# Editing a helical minibinder against a Hahella release factor family protein

The target is a peptide chain release factor family protein from an unclassified Hahella, possibly just one domain of it. Every structure and outcome here is a computed prediction, not a laboratory measurement.

Target sequence: MNAYLNITPQSDADTFPDLLKVCVLYGERKALVSELLYEPSASAKRCGGPDFFIVKFYGPHAYEIMQKAPPFQGQGDHLAKLYPQWDEQANPTMAEQHLSIQYYANDTPDSPMVRQTSSNVCLTHLPTGIVVCCEYSRSRFKNVEEGKSLLCSYIHSLGAACV

Starting minibinder, 92 residues: QSVLEQFLRAYFRMFLRMFRRMLRDFFDYAEDVIEENEEGGGESEEEVEEKIMKHFKNMLRHFLKKMFRDFPRDYRIFLALDEFEEEEEEEQ

Co-folded model of the target and the binder:
Amino acid sequence: MNAYLNITPQSDADTFPDLLKVCVLYGERKALVSELLYEPSASAKRCGGPDFFIVKFYGPHAYEIMQKAPPFQGQGDHLAKLYPQWDEQANPTMAEQHLSIQYYANDTPDSPMVRQTSSNVCLTHLPTGIVVCCEYSRSRFKNVEEGKSLLCSYIHSLGAACV
Amino acid sequence: QSVLEQFLRAYFRMFLRMFRRMLRDFFDYAEDVIEENEEGGGESEEEVEEKIMKHFKNMLRHFLKKMFRDFPRDYRIFLALDEFEEEEEEEQ
Repeated sequence: MNAYLNITPQSDADTFPDLLKVCVLYGERKALVSELLYEPSASAKRCGGPDFFIVKFYGPHAYEIMQKAPPFQGQGDHLAKLYPQWDEQANPTMAEQHLSIQYYANDTPDSPMVRQTSSNVCLTHLPTGIVVCCEYSRSRFKNVEEGKSLLCSYIHSLGAACV
Repeated sequence: QSVLEQFLRAYFRMFLRMFRRMLRDFFDYAEDVIEENEEGGGESEEEVEEKIMKHFKNMLRHFLKKMFRDFPRDYRIFLALDEFEEEEEEEQ
């Protein structure tokens, strides 16, 4: 199963320094590909976006491999939450009436002469109030599709139903 | 195989993957710029090409600077991860 990782920004130098980099490099030691899906920003927070970074690890055993990384050994680090990508074949499509989608642009335009596109997405599951964001692509479609998977997976990781 | 060799192989794989992502983002940018110019039509082909190339040069410069800056820190993290895994193997 692919894996998602939520990392709250570090405020204490005594924890695993640079938890994001520790996890990414552990994945690289295991030949996993990783992708930063979301970084908190002012624009995202106006849409209700979360205050943690979101990373995806790709591979048929990515979740099982990443569970062995230092932050997840023993009791685990509360700043890092690892969860599997929910099985799409067993996952009912989230009801459209339960999903709210907002689009936002990056805080800093790429160029003042090019129109800033709002391809980043912020998805809210209305019954639970859970919010995720996805900004890894310049394509709205790709961000929405990944964002739906991310939202459903996160909801399940919290013990709730994503219906 | 030494820890340094393992790191260099892992770092090179990461470098190539991040470079491919940078290229993907660049091509997406270039497509957007071309499409907007075709719809709005305010710039010559040379002006569009110059804007695109300037953006690529900036992206590449930023990418390389970041990769070289992070190299020694990433190596130290990799050494610590190698030590962590050795300790786990001994506990089994």

The starting design lays two helices against the target. On the first, binder Arg17 forms a salt bridge with target Glu28, while binder Arg21 and Arg24 pair with target Glu35. On the second, binder Ile77 and Leu81 cover a hydrophobic patch around target Leu25, flanked by acidic residues that meet target Lys21, Arg29 and Lys30.

Each variant edits the incumbent, the best binder so far, and is compared with it. Edits carry forward only when a variant becomes the incumbent.

## 1. p.Asp32Asn + p.Glu85Gln

The variant p.Asp32Asn + p.Glu85Gln is computed to be strongly unfavorable. In the incumbent, binder Asp32 pairs with target Arg138, and binder Glu85 with target Arg29 and Lys30. Amides keep roughly the same shapes but drop the negative charges, which may be why no reliable binding arrangement emerges.

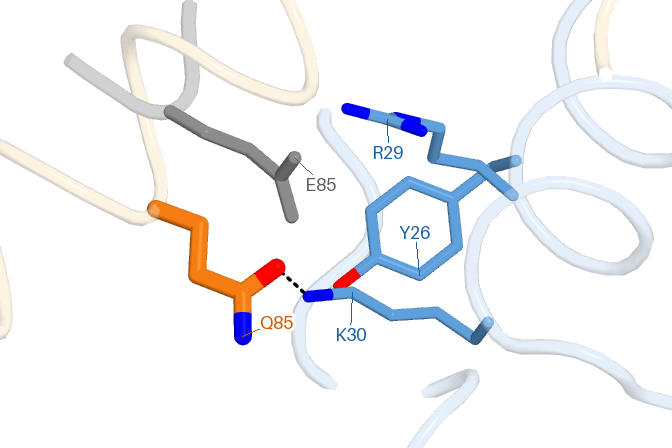
The p.Glu85Gln edit near target Tyr26, Arg29 and Lys30, with the old side chain gray, the new one orange and target residues blue. Only one of the repeated predictions is pictured each time, with dashes for its possible hydrogen bonds; some don't hold up in repeat predictions, and the text doesn't count them.

## 2. p.Asp74Gln + p.Glu88Asp

Combining p.Asp74Gln + p.Glu88Asp is computed to be very unfavorable, and the binder's placement becomes uncertain. Binder Asp74 normally pairs with target Lys21 and rests on Leu25, whereas binder Glu88 only grazes target Lys68 and Gln73. Neutralizing Asp74 seems the likelier cost, though neither edit is tested alone.

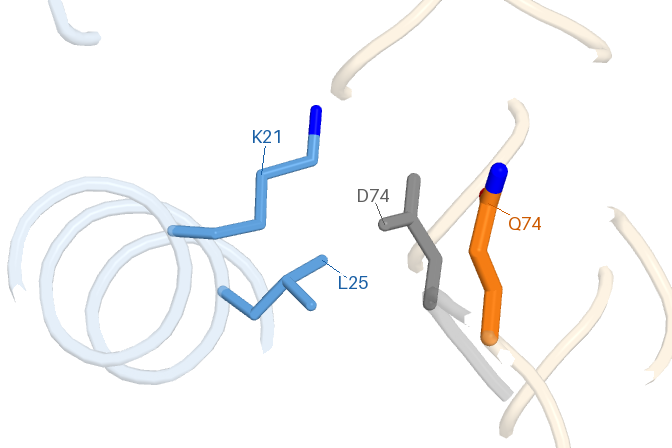
The p.Asp74Gln edit, overlaid on the incumbent's pose, with target Lys21 and Leu25.

## 3. p.Asp70Pro + p.Glu85Asp

For p.Asp70Pro + p.Glu85Asp, the computed result is sharply unfavorable, with no dependable pose. Binder Asp70 only brushes target Lys21, but proline could distort the second helix. Aspartate at binder position 85 keeps the charge yet may fall short of target Arg29 and Lys30.

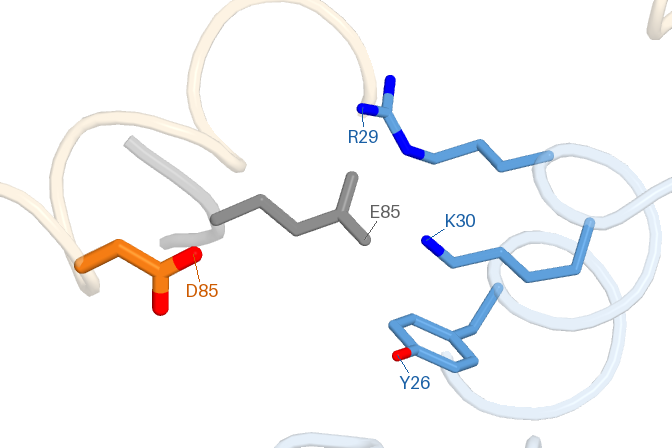
The p.Glu85Asp edit beside target Tyr26, Arg29 and Lys30.

## 4. p.Arg21His + p.Glu85Met

The pair p.Arg21His + p.Glu85Met is computed to be heavily unfavorable. Histidine, shorter and mostly neutral, is a weak substitute for arginine opposite target Glu35, and methionine cannot form salt bridges with target Arg29 and Lys30. Losing charge on both helices plausibly explains why the binder cannot be placed confidently.

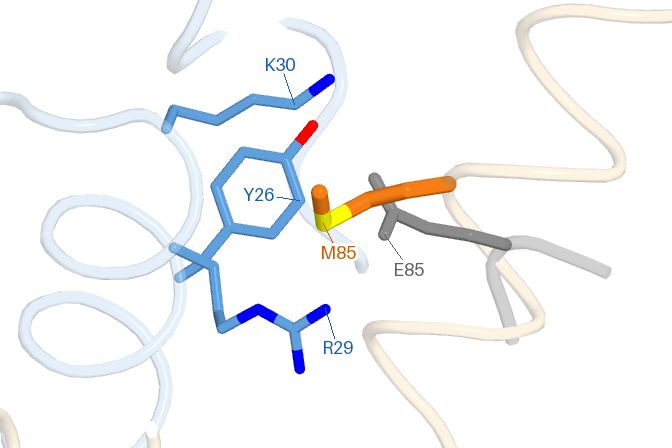
The p.Glu85Met edit with target Tyr26, Arg29 and Lys30.

## 5. p.Gln6Trp + p.Arg24Lys

With p.Gln6Trp + p.Arg24Lys, the design is computed to be far less favorable. Binder Gln6, which skims target Arg29, becomes a bulky aromatic, while binder Arg24, a partner of target Glu35, keeps its charge on a shorter side chain. No trustworthy pose remains to show which change matters.

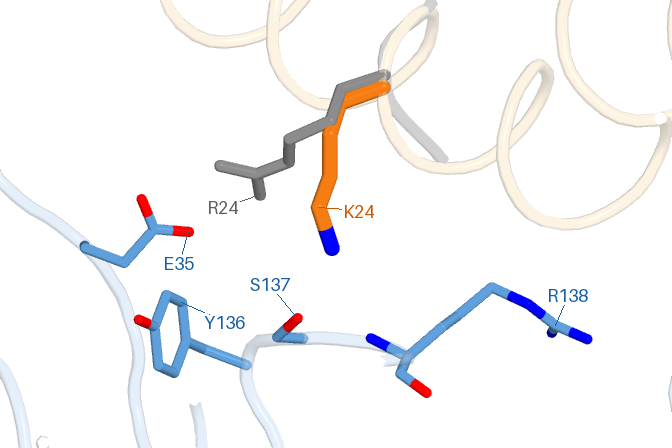
The p.Arg24Lys edit, overlaid on the incumbent's pose, with target Glu35, Tyr136, Ser137 and Arg138.

## 6. p.Ala10Arg + p.Ile77Gln

Together, p.Ala10Arg + p.Ile77Gln are computed to be strongly unfavorable, leaving the complex poorly defined. Binder Ile77 ordinarily nestles against target Lys21, Val22 and Leu25, a largely nonpolar surface that probably suits glutamine poorly. Arginine might also crowd the spot where binder Ala10 lightly meets target Glu28.

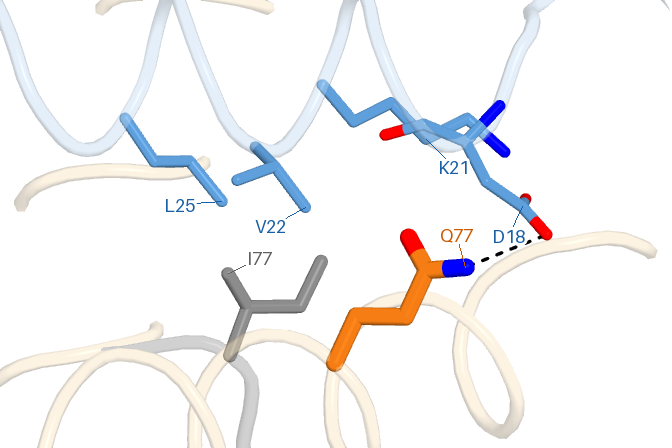
The p.Ile77Gln edit among target Asp18, Lys21, Val22 and Leu25.

## 7. p.Arg17Gly + p.Glu85Asp

The computed effect of p.Arg17Gly + p.Glu85Asp is very unfavorable, and no convincing pose appears. Glycine removes the side chain that pairs with target Glu28 and leans on Val33, and it may loosen the first helix. Binder position 85 again loses reach toward target Arg29 and Lys30.

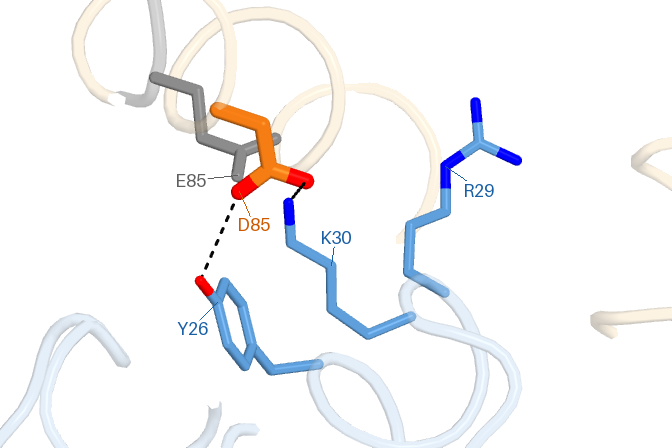
The p.Glu85Asp edit facing target Tyr26, Arg29 and Lys30.

## 8. p.Leu81Trp + p.Glu85Tyr

Introducing p.Leu81Trp + p.Glu85Tyr is computed to be unfavorable. Binder Trp81 keeps leucine's contacts with target Leu25, Tyr26, Arg29 and Pro70 and adds Val22, but binder Tyr85 merely brushes target Lys30. The binder shifts, its Arg17 losing the bridge to target Glu28 and its Ile77 leaving target Val22 and Leu25. The larger rings may fit only at their neighbors' expense.

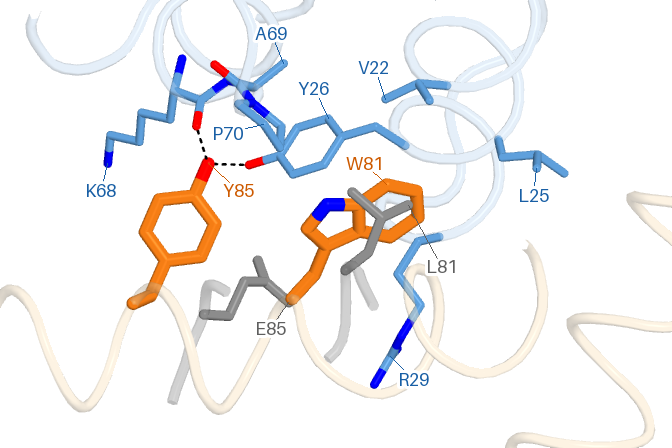
The p.Leu81Trp + p.Glu85Tyr edits with target Val22, Leu25, Tyr26, Arg29 and Pro70.

## 9. p.Gln6Glu + p.Arg24Lys

The variant p.Gln6Glu + p.Arg24Lys is computed to be favorable and becomes the incumbent. Binder Lys24 gives up target Glu35 to hydrogen-bond with Asn120 and lie along Tyr136, Ser137 and Arg138. Binder Arg17 and Arg21 gain hydrogen bonds to the target backbone at Ser34 and Leu36, respectively, and binder Asp28 pairs with target Arg138.

Binder Glu6 still only grazes target Arg29. Yet variant 5 differs solely at this position, so glutamate fares much better than tryptophan here, perhaps through charge attraction.

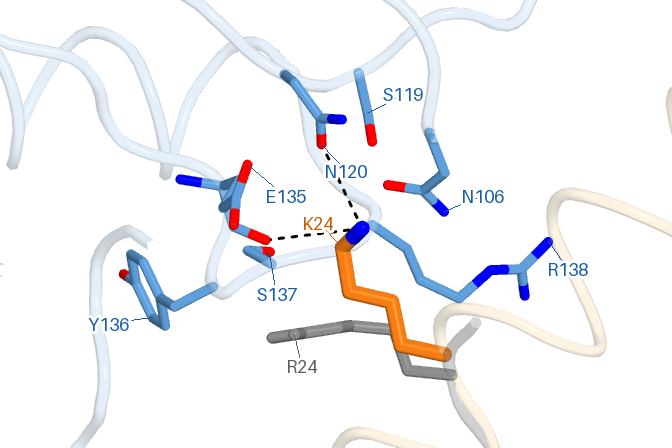
The p.Arg24Lys edit, with the old binder overlaid on the new pose, near target Asn120, Tyr136, Ser137 and Arg138.

## 10. p.Arg17Gly + p.Asp28Ser

On the new incumbent, p.Arg17Gly + p.Asp28Ser is computed to be sharply unfavorable. Glycine cannot keep binder Arg17's links to target Glu28 and Ser34, and serine lacks the charge that pairs binder Asp28 with target Arg138. The pose becomes uncertain, possibly because the first helix loses these anchors.

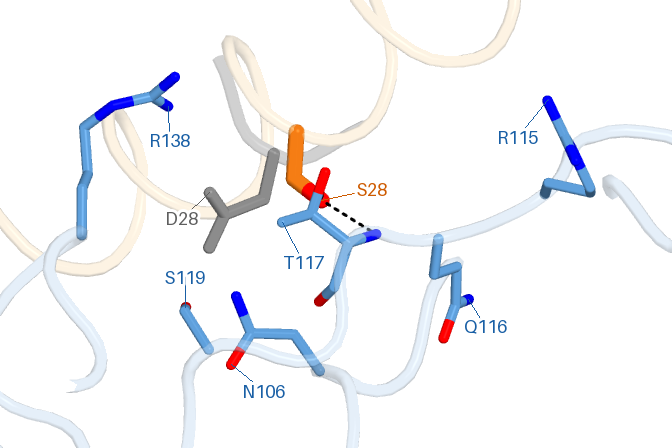
The p.Asp28Ser edit near target Asn106, Thr117 and Arg138.

## 11. p.Asp32Gln + p.Phe78Ala

Making p.Asp32Gln + p.Phe78Ala is computed to be heavily unfavorable, with no reliable placement. In the incumbent, binder Asp32 rests against target Arg115, and binder Phe78 covers target Leu25 and Arg29. Either removing an acid beside a basic loop or stripping away aromatic packing could be responsible.

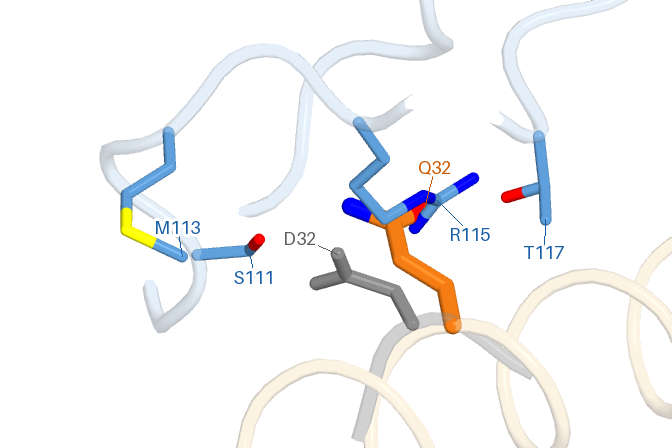
The p.Asp32Gln edit, overlaid on the incumbent's pose, with target Ser111, Met113, Arg115 and Thr117.

## 12. p.Phe27Tyr + p.Asp74Leu

The combination p.Phe27Tyr + p.Asp74Leu is computed to be strongly unfavorable. Binder Tyr27 lies against target Arg138, as phenylalanine does. Binder Leu74 touches target Lys21 and Leu25 but forfeits the salt bridge to that lysine. Meanwhile binder Ile77 and Phe78 lose target Leu25, and binder Arg13 loses its bridge to target Glu28. Added hydrophobicity apparently does not compensate.

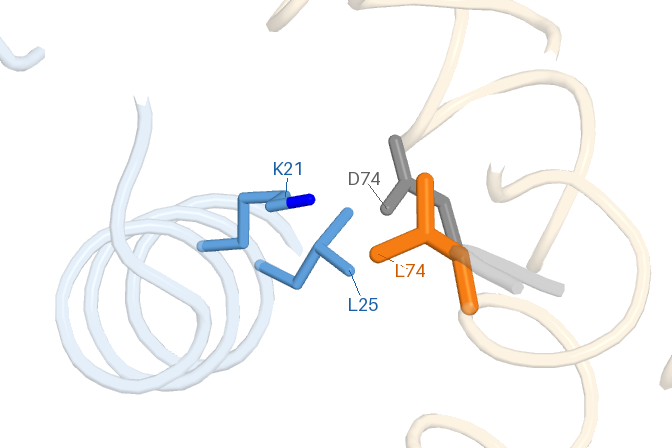
The p.Asp74Leu edit beside target Lys21 and Leu25.

## 13. p.Arg21Thr + p.Arg73Val

For p.Arg21Thr + p.Arg73Val, the outcome is computed to be very unfavorable. Neither new side chain holds a consistent target contact. Removing binder Arg73 takes a positive charge away from target Lys21, but any relief seems outweighed, perhaps by losing binder Arg21's salt bridge to target Glu135 and hydrogen bond to the Leu36 backbone.

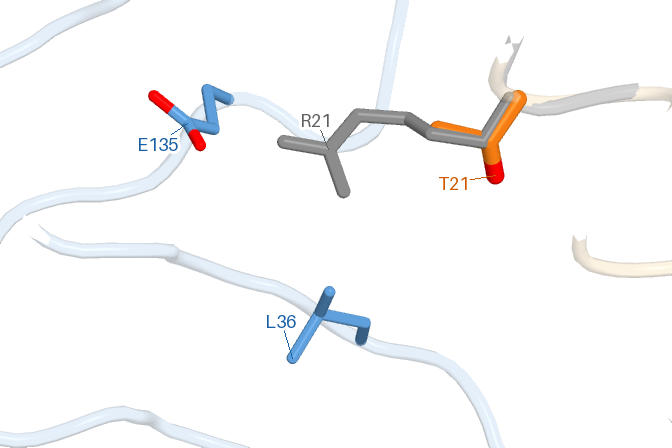
The p.Arg21Thr edit with target Leu36 and Glu135.

## 14. p.Phe27Ile + p.Ile77Val

The edits p.Phe27Ile + p.Ile77Val are computed to be sharply unfavorable, and the binder has no clear seat. Isoleucine removes the flat ring against target Arg138, while valine trims the side chain meeting target Lys21, Val22 and Leu25. Both remain hydrophobic, suggesting that shape matters at one or both sites.

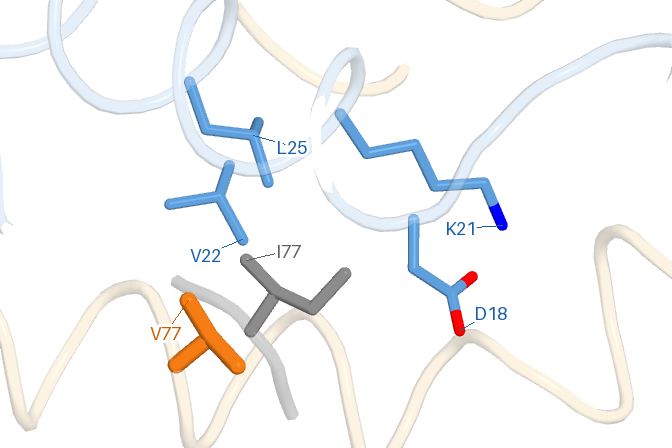
The p.Ile77Val edit among target Asp18, Lys21, Val22 and Leu25.

## 15. p.Asp25Lys + p.Leu81Ile

Combining p.Asp25Lys + p.Leu81Ile is computed to be favorable, so both edits join the incumbent. Binder position 25 trades a hydrogen bond with target Asn106 for packing against it. Binder Ile81 keeps target Leu25 and Tyr26 and exchanges Arg29 and Pro70 for Val22, so its branching may suit the hydrophobic patch.

Elsewhere, binder Met18 gains target Phe16 and Leu36, although binder Phe78 leaves target Leu25 and binder Glu85 loses its bridge to target Arg29. Neither edit can claim the gain alone.

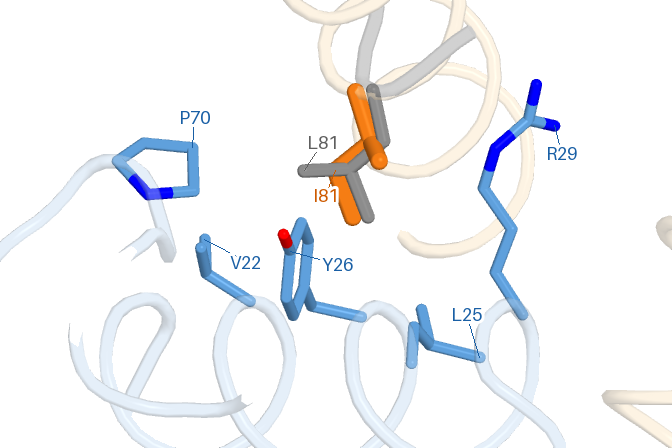
The p.Leu81Ile edit with target Val22, Leu25, Tyr26, Arg29 and Pro70.

## 16. p.Arg73Lys + p.Glu85Pro

With p.Arg73Lys + p.Glu85Pro, the computed result is heavily unfavorable. Binder Lys73 preserves the salt bridge to target Asp18 but not the hydrogen bond to the Phe16 backbone. Binder Pro85 gives up a hydrogen bond to target Tyr26 and a bridge to Lys30. The binder shifts, perhaps partly because proline disturbs its helix.

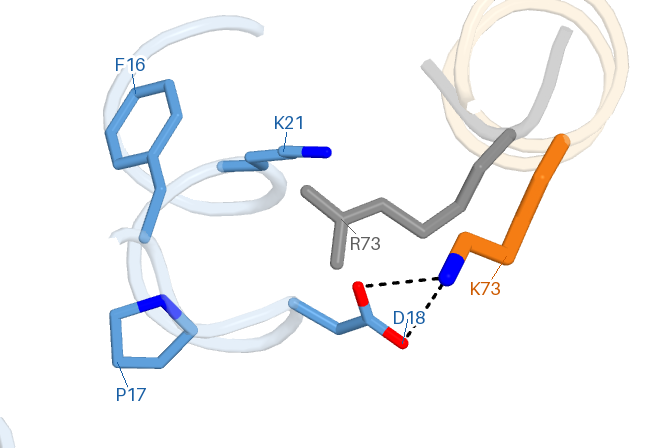
The p.Arg73Lys edit near target Phe16, Pro17, Asp18 and Lys21.

## 17. p.Arg21Val + p.Ile77Trp

The variant p.Arg21Val + p.Ile77Trp is computed to be strongly unfavorable. Binder Val21 touches target Glu39 but lacks arginine's bridges to Glu39 and Glu135 and its hold on Leu36. Binder Trp77 leaves target Lys21, reaches Tyr26 and Pro70, and hydrogen-bonds to the Val22 backbone. The pose moves, suggesting that the ring may be too large for isoleucine's place.

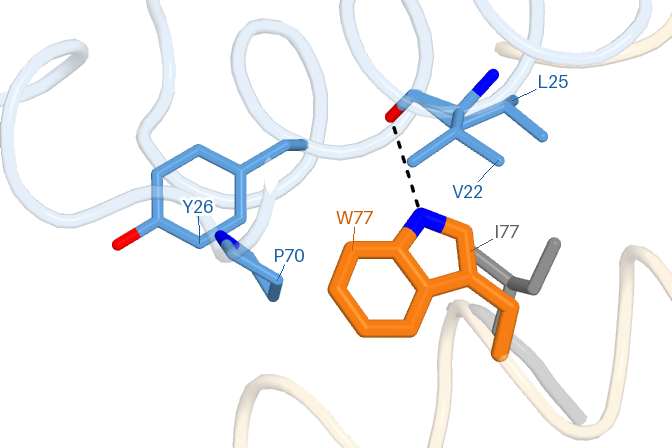
The p.Ile77Trp edit, with the old binder overlaid on the new pose, near target Val22, Leu25, Tyr26 and Pro70.

## 18. p.Lys24Arg + p.Phe27Leu

Together, p.Lys24Arg + p.Phe27Leu are computed to be roughly neutral, and the incumbent stays. Binder Arg24 swaps hydrogen bonds to target Asn106 and Asn120 for a bridge to target Glu35 and a hydrogen bond to the Tyr136 backbone. Binder Leu27 maintains packing against target Arg138, so a ring appears dispensable in this setting.

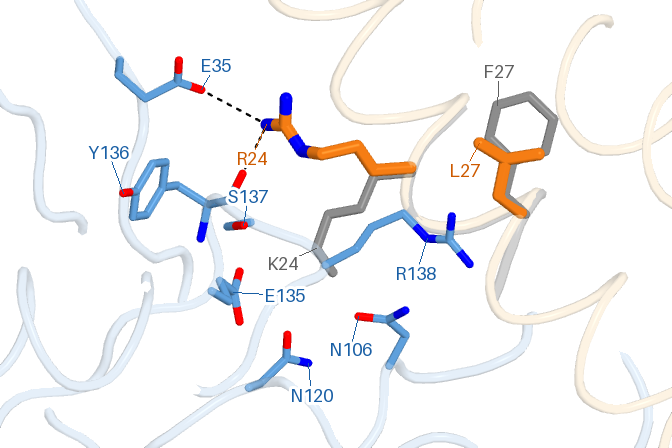
The p.Lys24Arg + p.Phe27Leu edits with target Glu35, Asn106, Asn120, Tyr136 and Arg138.

## What this target wants from a binder

The best design is variant 15, carrying p.Gln6Glu + p.Arg24Lys + p.Asp25Lys + p.Leu81Ile. It is computed to be far more favorable than the start, with a confidently predicted interface.

Final sequence: QSVLEEFLRAYFRMFLRMFRRMLKKFFDYAEDVIEENEEGGGESEEEVEEKIMKHFKNMLRHFLKKMFRDFPRDYRIFLAIDEFEEEEEEEQ

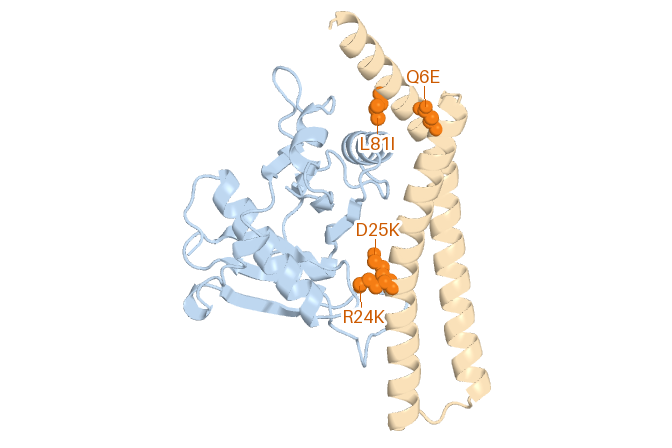
The final complex, with the target pale blue, the binder pale orange and side chains that differ from the start as orange spheres.

On the first helix, the predictions favor long basic side chains: binder Arg13 and Arg17 for target Glu28, binder Arg21 for target Glu39 and Glu135, and lysine or arginine at position 24 beside target Tyr136. Binder Met14 and Met18 supply nonpolar packing, while phenylalanine or leucine at position 27 and acids at 28 and 31 meet target Arg138.

On the second helix, they favor isoleucines at positions 77 and 81 over target Val22 and Leu25, with binder Phe78 against target Arg29. Around this core, binder Asp74, Asp82 and Glu85 pair with target Lys21, Arg29 and Lys30, respectively.

Because edits come in pairs, individual preferences remain inferences. Still, the predictions argue against neutralizing or shortening the side chains at binder positions 17, 21, 74 and 85, putting glycine or proline in the helices, or placing polar, undersized or very bulky residues over the hydrophobic patch.